# An antibody against a bacterial PC4-like domain

Let's begin with a tryptophan. It sat on a strand of our target, near the oily side chains of a helix, at one end of a site that also took in an exposed, acidic strand. The target was a bacterial transcriptional coactivator p15 (PC4) C-terminal domain-containing protein, and the binder was an antibody Fv.

The target sequence: MAEFTFNIEEHLLTLSENDKGWTKELNRVSFNGAEAKWDIRTWSPDHTKMGKGITLTNEEFKTILDAFRK

The starting design: VH: EVQLVESGGGLVQPGGSLRLSCAASGFTYSYINMHWVRQAPGKGLEWVASIYSSIDLTSYADSVKGRFTISADTSKNTAYLQMNSLRAEDTAVYYCARHEYKRISGYSIAVRFGYWGQGTLVTVSS VL: DIQMTQSPSSLSASVGDRVTITCRASQSIFSDLAWYQQKPGKAPKLLIYSASRLQSGVPSRFSGSRSGTDFTLTISSLQPEDFATYYCQQYLFLNTFGQGTKVEIK

Every structure and binding effect I describe was predicted by computer, not measured. I'll mark the antibody's heavy and light chains with H: and L:, and leave target residues bare. Numbering runs sequentially along each chain, without an antibody scheme.

At the start, H:I55 in CDR-H2 nestled against that tryptophan, W38, along with F61 and L65, while H:D56 formed a salt bridge with K62. CDR-H3 paired its backbone with that of I8, several heavy-chain side chains converged on E10, and L:F30 lay across T14 to E17. In each round, a script made one or more changes to the running best.

## CDR-H2 and the surface around W38

Round 1 combined H:S54A, H:A110Y and L:Y91R, and was predicted to impair binding. The new H:Y110 kept its backbone hydrogen bond with I8 but no longer rested on E10. The other two positions only grazed the target, before and after. L:D32 gained a hold on H11, while the salt bridge to K62 disappeared. We can't blame any one change.

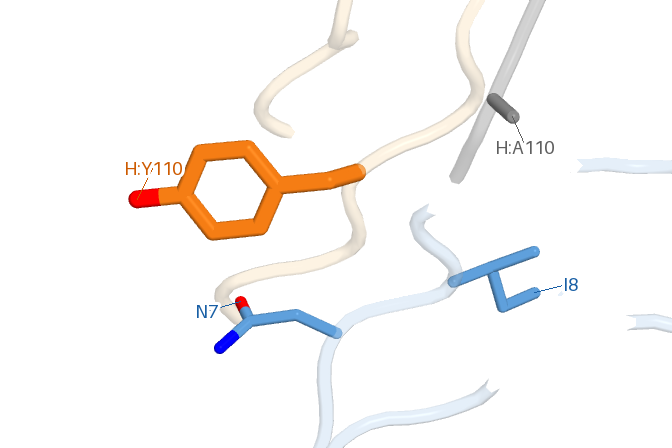
H:A110Y near N7 and I8, with the old binder laid onto the new pose, the old side chain gray, the new one orange and target residues blue. The close-ups each come from a single predicted structure, whose polar contacts are dashed; the text goes by what most predictions agree on, which may be fewer bonds.

In round 2, H:Y52S, H:S54F and H:I55L together were predicted to impair binding. H:Y52 had covered E10 and L12, and the much smaller serine held on to neither. H:L55 kept W38 and F61 but let go of L65 and R69. H:F54 did settle against R28 and N58, apparently too little to compensate.

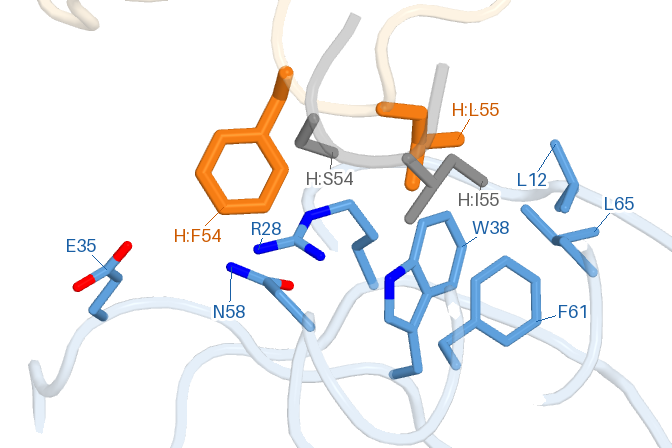
H:I55L and H:S54F among R28, W38, N58, F61 and L65.

Round 3 paired H:L57P with L:R53N, and the prediction was impaired binding. The proline touched W38 where leucine had touched L12, and its neighbours lost contacts with K62, L65 and R69, perhaps because its rigid ring reshaped the loop. Meanwhile, the shorter L:N53 gave up the arginine's hold on P45, D46 and H47. Either change could have mattered.

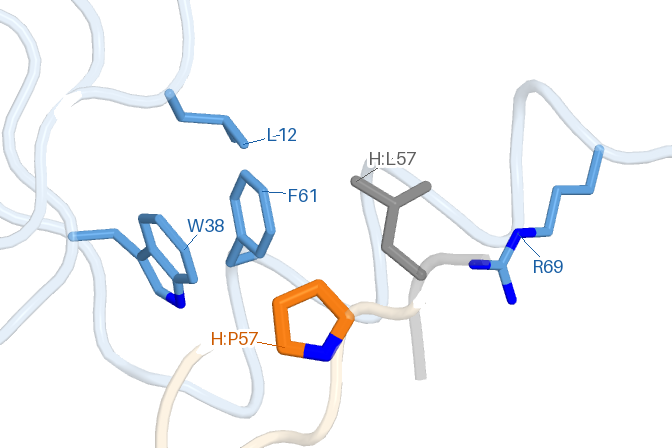
H:L57P beside L12, W38, F61 and R69.

H:L57Y, alone in round 4, was predicted to impair binding. The tyrosine leaned on L65 instead of L12. Notice that both replacements at this position abandoned L12, which suggests that the leucine-to-leucine fit was worth having.

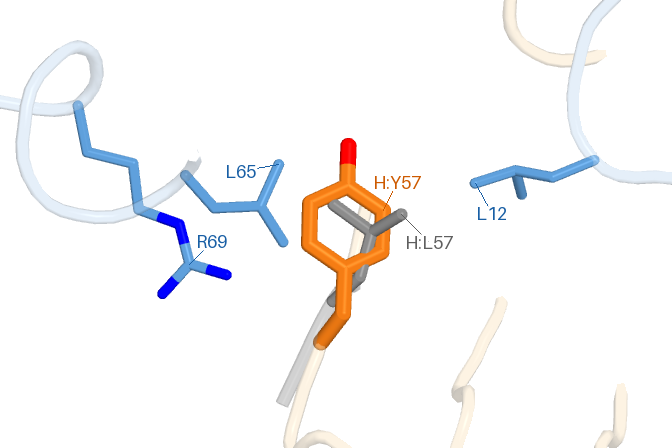
H:L57Y with L12, L65 and R69.

## The acidic strand and its flanks

Round 5 tried H:Y52R, which was predicted to leave binding about the same. Arginine preserved the contacts with E10 and L12, adding a salt bridge to E10 and a hydrogen bond to the backbone of H11. But H:H99 lost E10, and H:Y31 lost R28. The gains and losses probably cancelled, and the starting design remained the running best.

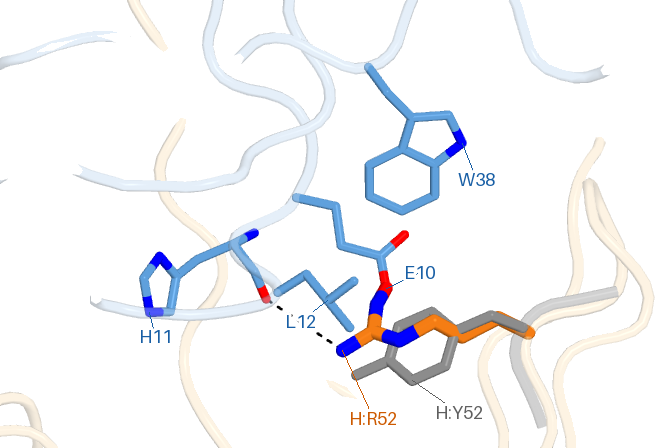
H:Y52R next to E10, H11, L12 and W38.

For round 6, H:S30N and H:Y31V in CDR-H1 were predicted to impair binding. Valine sat against E9, whereas tyrosine had lain on R28, and the asparagine merely brushed E9 from a previously idle position. CDR-H2 also lost contacts with K62, L65 and R69, so the cost may have arisen in the neighbouring loop.

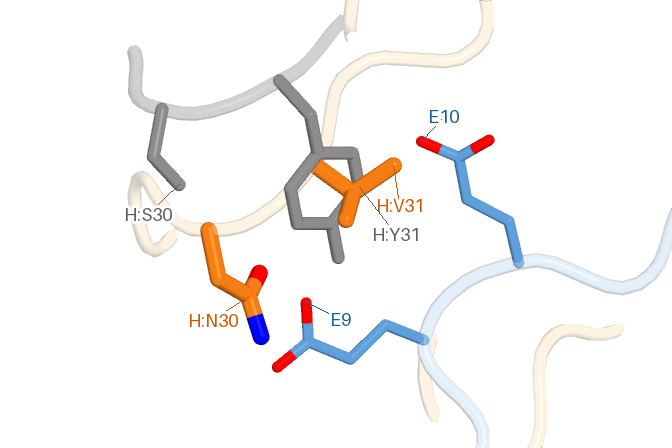
H:Y31V and H:S30N near E9 and E10, with the old binder laid onto the new pose.

Round 7 brought H:Y107H and L:D32H, a pair predicted to impair binding severely. H:Y107 had touched F6, H47 and T48 and hydrogen-bonded to the backbone of D46, while L:D32 had bonded to T14. The variant could not be placed reliably on the target, so we have no new contacts to explain the drop or separate the two histidines.

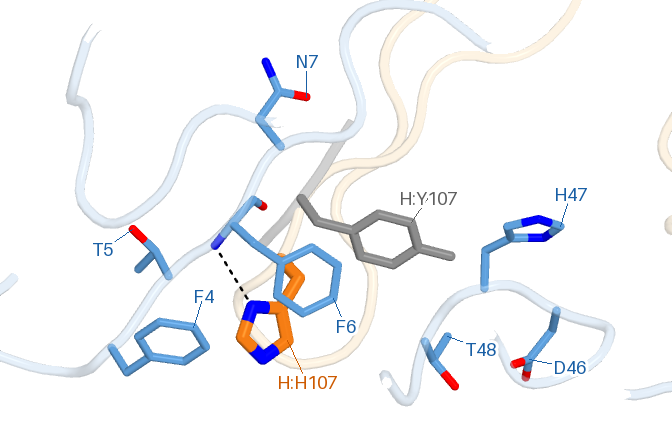
H:Y107H with F6, N7, D46, H47 and T48.

The single change of round 8, H:I55M, was predicted to impair binding. Methionine stayed on W38 and reached R28, but left F61 and L65, and H:D56 lost its links to K62 and R69. So being hydrophobic wasn't enough. The compact, branched shape of isoleucine seems to have suited the helix better than a long, flexible chain.

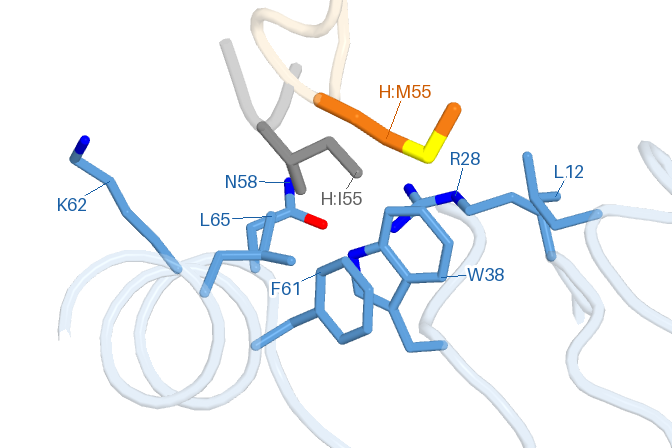
H:I55M among R28, W38, F61, K62 and L65.

With H:Y101W, H:S108D and L:F30W in round 9, predicted binding hardly moved. H:W101 kept the tyrosine's contacts with E9 and extended to E10. On the other hand, H:D108 lost N7 while keeping its backbone bond to I8, and L:W30 lost L15. Larger rings appeared tolerable in this combination, but nothing was carried forward.

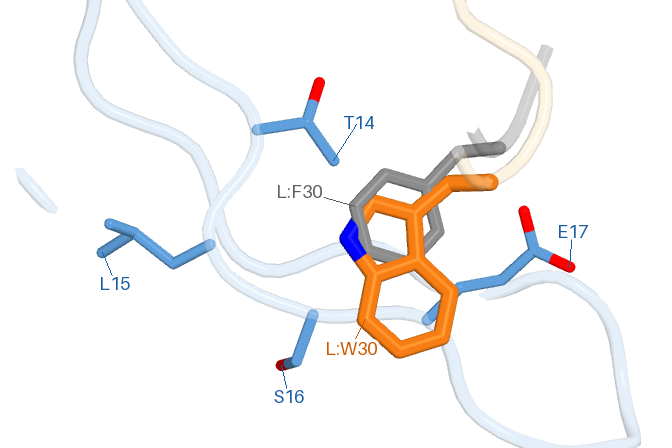
L:F30W alongside T14, L15, S16 and E17.

Round 10, H:D56W with H:A110Y, had essentially no predicted effect on binding. The tryptophan exchanged polar bonds to K62 and R69 for packing against N58 and K62. The tyrosine left I8 and E10 for H11, and H:I55 slipped off F61 and L65. It looked like an even trade, and the running best stayed put.

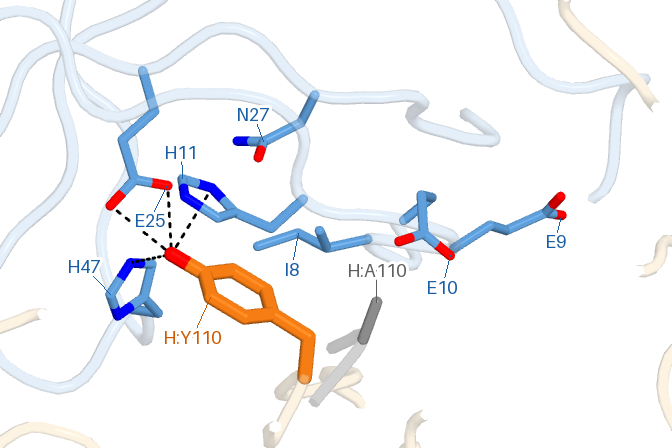
H:A110Y near I8, E9, E10 and H11.

## The helix and the rim of the site

In round 11, H:I55E and L:F30S were predicted to impair binding sharply. No trustworthy pose emerged, so we can only reason from the old contacts. Glutamate would have brought a charge to the oily patch of W38, F61 and L65, and serine would have removed the ring covering T14 to E17. Both were plausible costs.

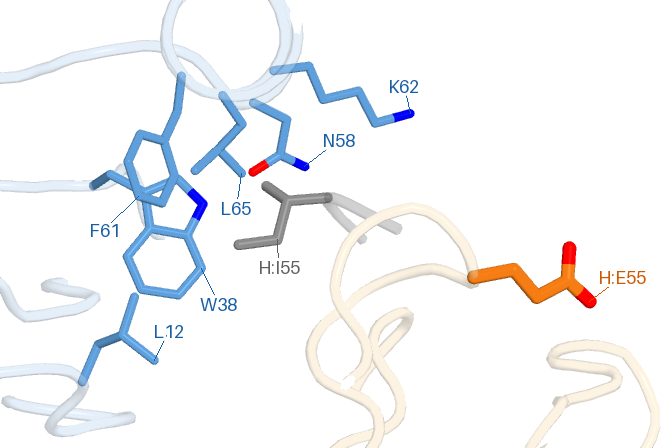
H:I55E near W38, F61, K62 and L65, with the variant laid onto the earlier design's pose.

Round 12 introduced H:Y31W, H:S54T and L:L92R, which were predicted to improve binding. The ring at H:31 moved from R28 to E9. Threonine, like serine before it, only skimmed R28, W38 and N58, and L:R92 swapped packing on T14 for glancing contact with L13 to L15. These contacts don't really explain the gain. All three changes entered the running best.

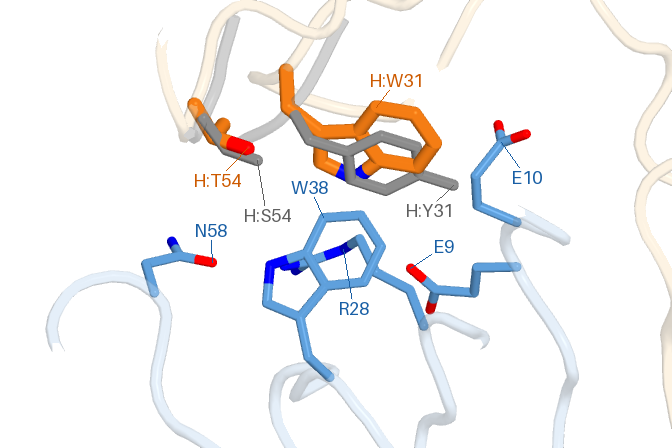
H:Y31W and H:S54T with E9, E10, R28, W38 and N58.

H:W31Y and H:S105P followed in round 13, and the prediction was improved binding. The restored tyrosine went back from E9 to R28. Neither serine nor proline at H:105 made lasting contact, though proline may have stiffened CDR-H3 in a useful shape. This became the running best, so the tryptophan had not been needed to stay ahead of the start.

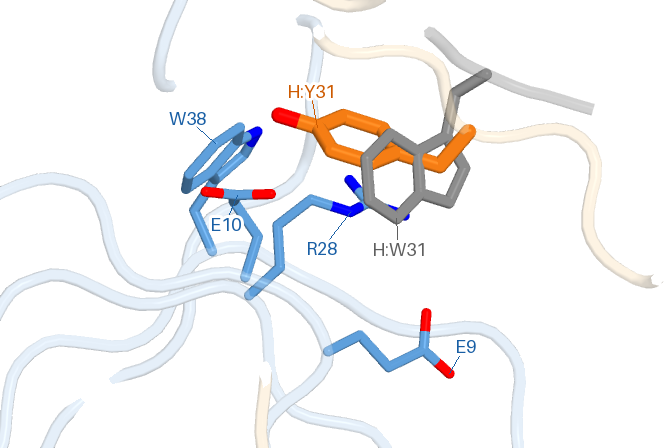
H:W31Y beside E9, E10, R28 and W38.

Round 14 made H:I55S and H:I109L, and was predicted to impair binding greatly. H:I55 had spanned W38, F61, K62 and L65, and serine retained only W38. H:L109 lost the packing against I8 and H47, and formed a backbone bond to I8 as H:A110 lost its own. Losing the helix fitted the earlier results at H:55, but the shift in CDR-H3 may also have contributed.

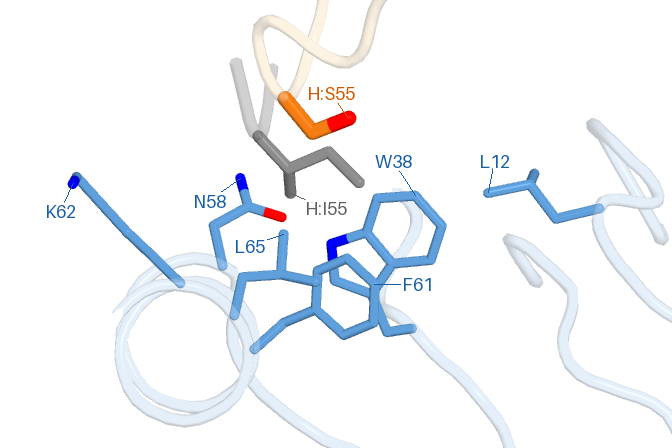
H:I55S among W38, F61, K62 and L65.

## CDR-H3 and the target's N-terminal stretch

Round 15 tested H:Y107G by itself, and it was predicted to improve binding. The tyrosine had rested on F6 and T48, whereas glycine scarcely reached F6 and N7. But look at the neighbours. H:I104 now lay against F6 and H47, and H:Y101 regained its bond to the backbone of E9, although some contacts elsewhere faded. Removing the ring probably let the loop settle differently. The glycine joined the running best.

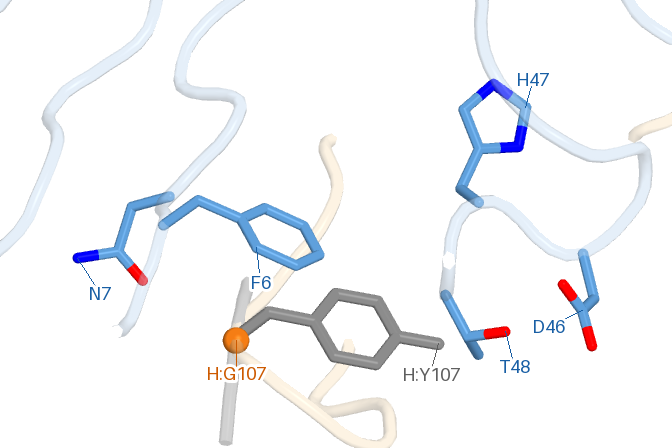
H:Y107G with F6, N7, D46, H47 and T48.

Together, H:P105Y, H:G106T and L:R92Q in round 16 were predicted to impair binding heavily. H:P105 had by now come to rest on T48, which tyrosine only grazed. H:T106 kept the backbone bond to F6, and L:Q92 gained a bond to the backbone of T14, while H:I55 lost K62 and L:F93 lost L13. Those shifts seem small for such a drop. Perhaps the loop needed its proline and glycine to turn, but no change was isolated.

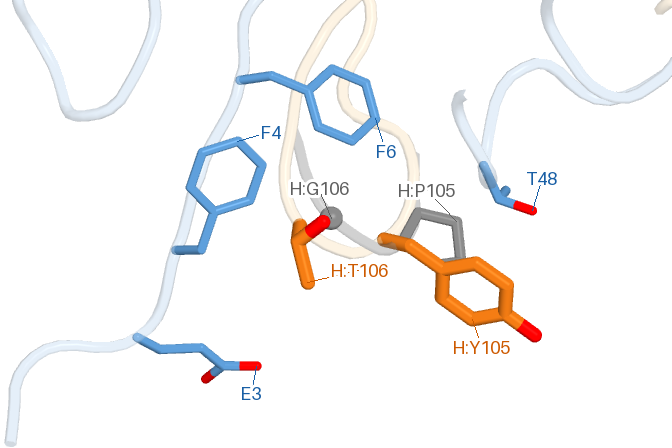
H:G106T and H:P105Y near E3, F4, F6 and T48.

Round 17 tried H:Y101R, and predicted binding was about level. A salt bridge to E9 replaced the tyrosine's packing and hydrogen bond there, and H:I109 lost its contact with I8. As in round 5, offering arginine to a glutamate brought no net gain, and the change was not kept.

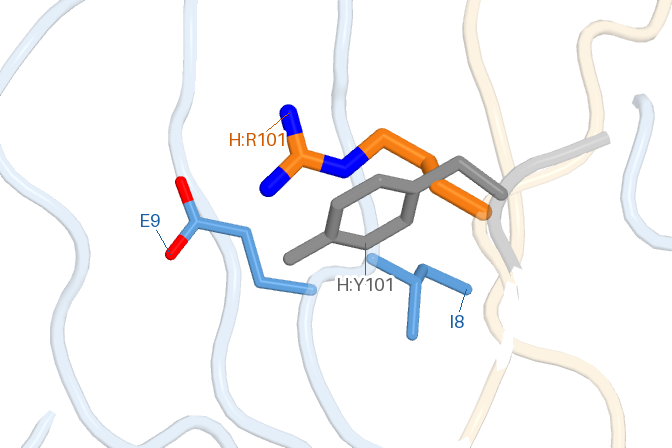
H:Y101R beside I8 and E9.

## The whole interface

The overall best came from round 15. It carried H:S54T, H:S105P, H:Y107G and L:L92R, had a confidently modelled interface, and was predicted to bind far better than the start.

Its sequence: VH: EVQLVESGGGLVQPGGSLRLSCAASGFTYSYINMHWVRQAPGKGLEWVASIYSTIDLTSYADSVKGRFTISADTSKNTAYLQMNSLRAEDTAVYYCARHEYKRIPGGSIAVRFGYWGQGTLVTVSS VL: DIQMTQSPSSLSASVGDRVTITCRASQSIFSDLAWYQQKPGKAPKLLIYSASRLQSGVPSRFSGSRSGTDFTLTISSLQPEDFATYYCQQYRFLNTFGQGTKVEIK

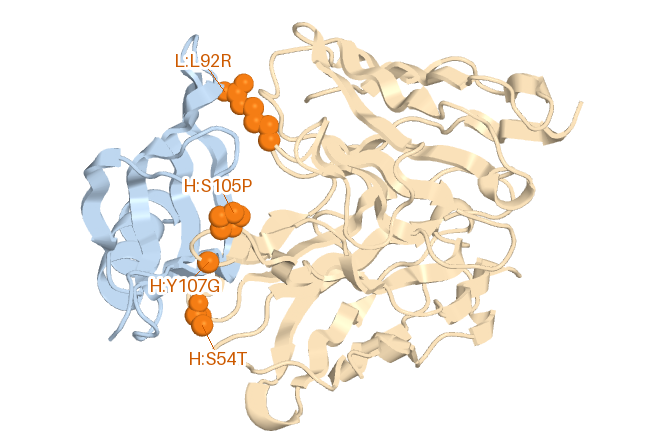
The whole final complex, with the target pale blue, the binder pale orange and side chains that differ from the start as orange spheres.

So what did this target want? At the helix, the predictions favored isoleucine at H:55, spanning W38, F61 and L65. Every design that replaced it fared worse, though only methionine was tested alone. Nearby, they favored leucine at H:57 on L12, and a side chain at H:52 long enough to cover E10 and L12.

Along the N-terminal stretch, they favored a CDR-H3 that paired its backbone with F6 and I8, with proline and two glycines at H:105 to H:107 and isoleucines at H:104 and H:109 doing the packing. On the light chain, the best design kept an aromatic L:30 over T14 to E17 and L:D32 bonded to T14, though neither was tested separately.

The predictions argued against small or charged residues at H:55, and against bulk in the CDR-H3 turn. Extra salt bridges to E9 or E10 earned nothing overall. What they favored was a close hydrophobic fit at the helix and a loop shaped to lie along the strand.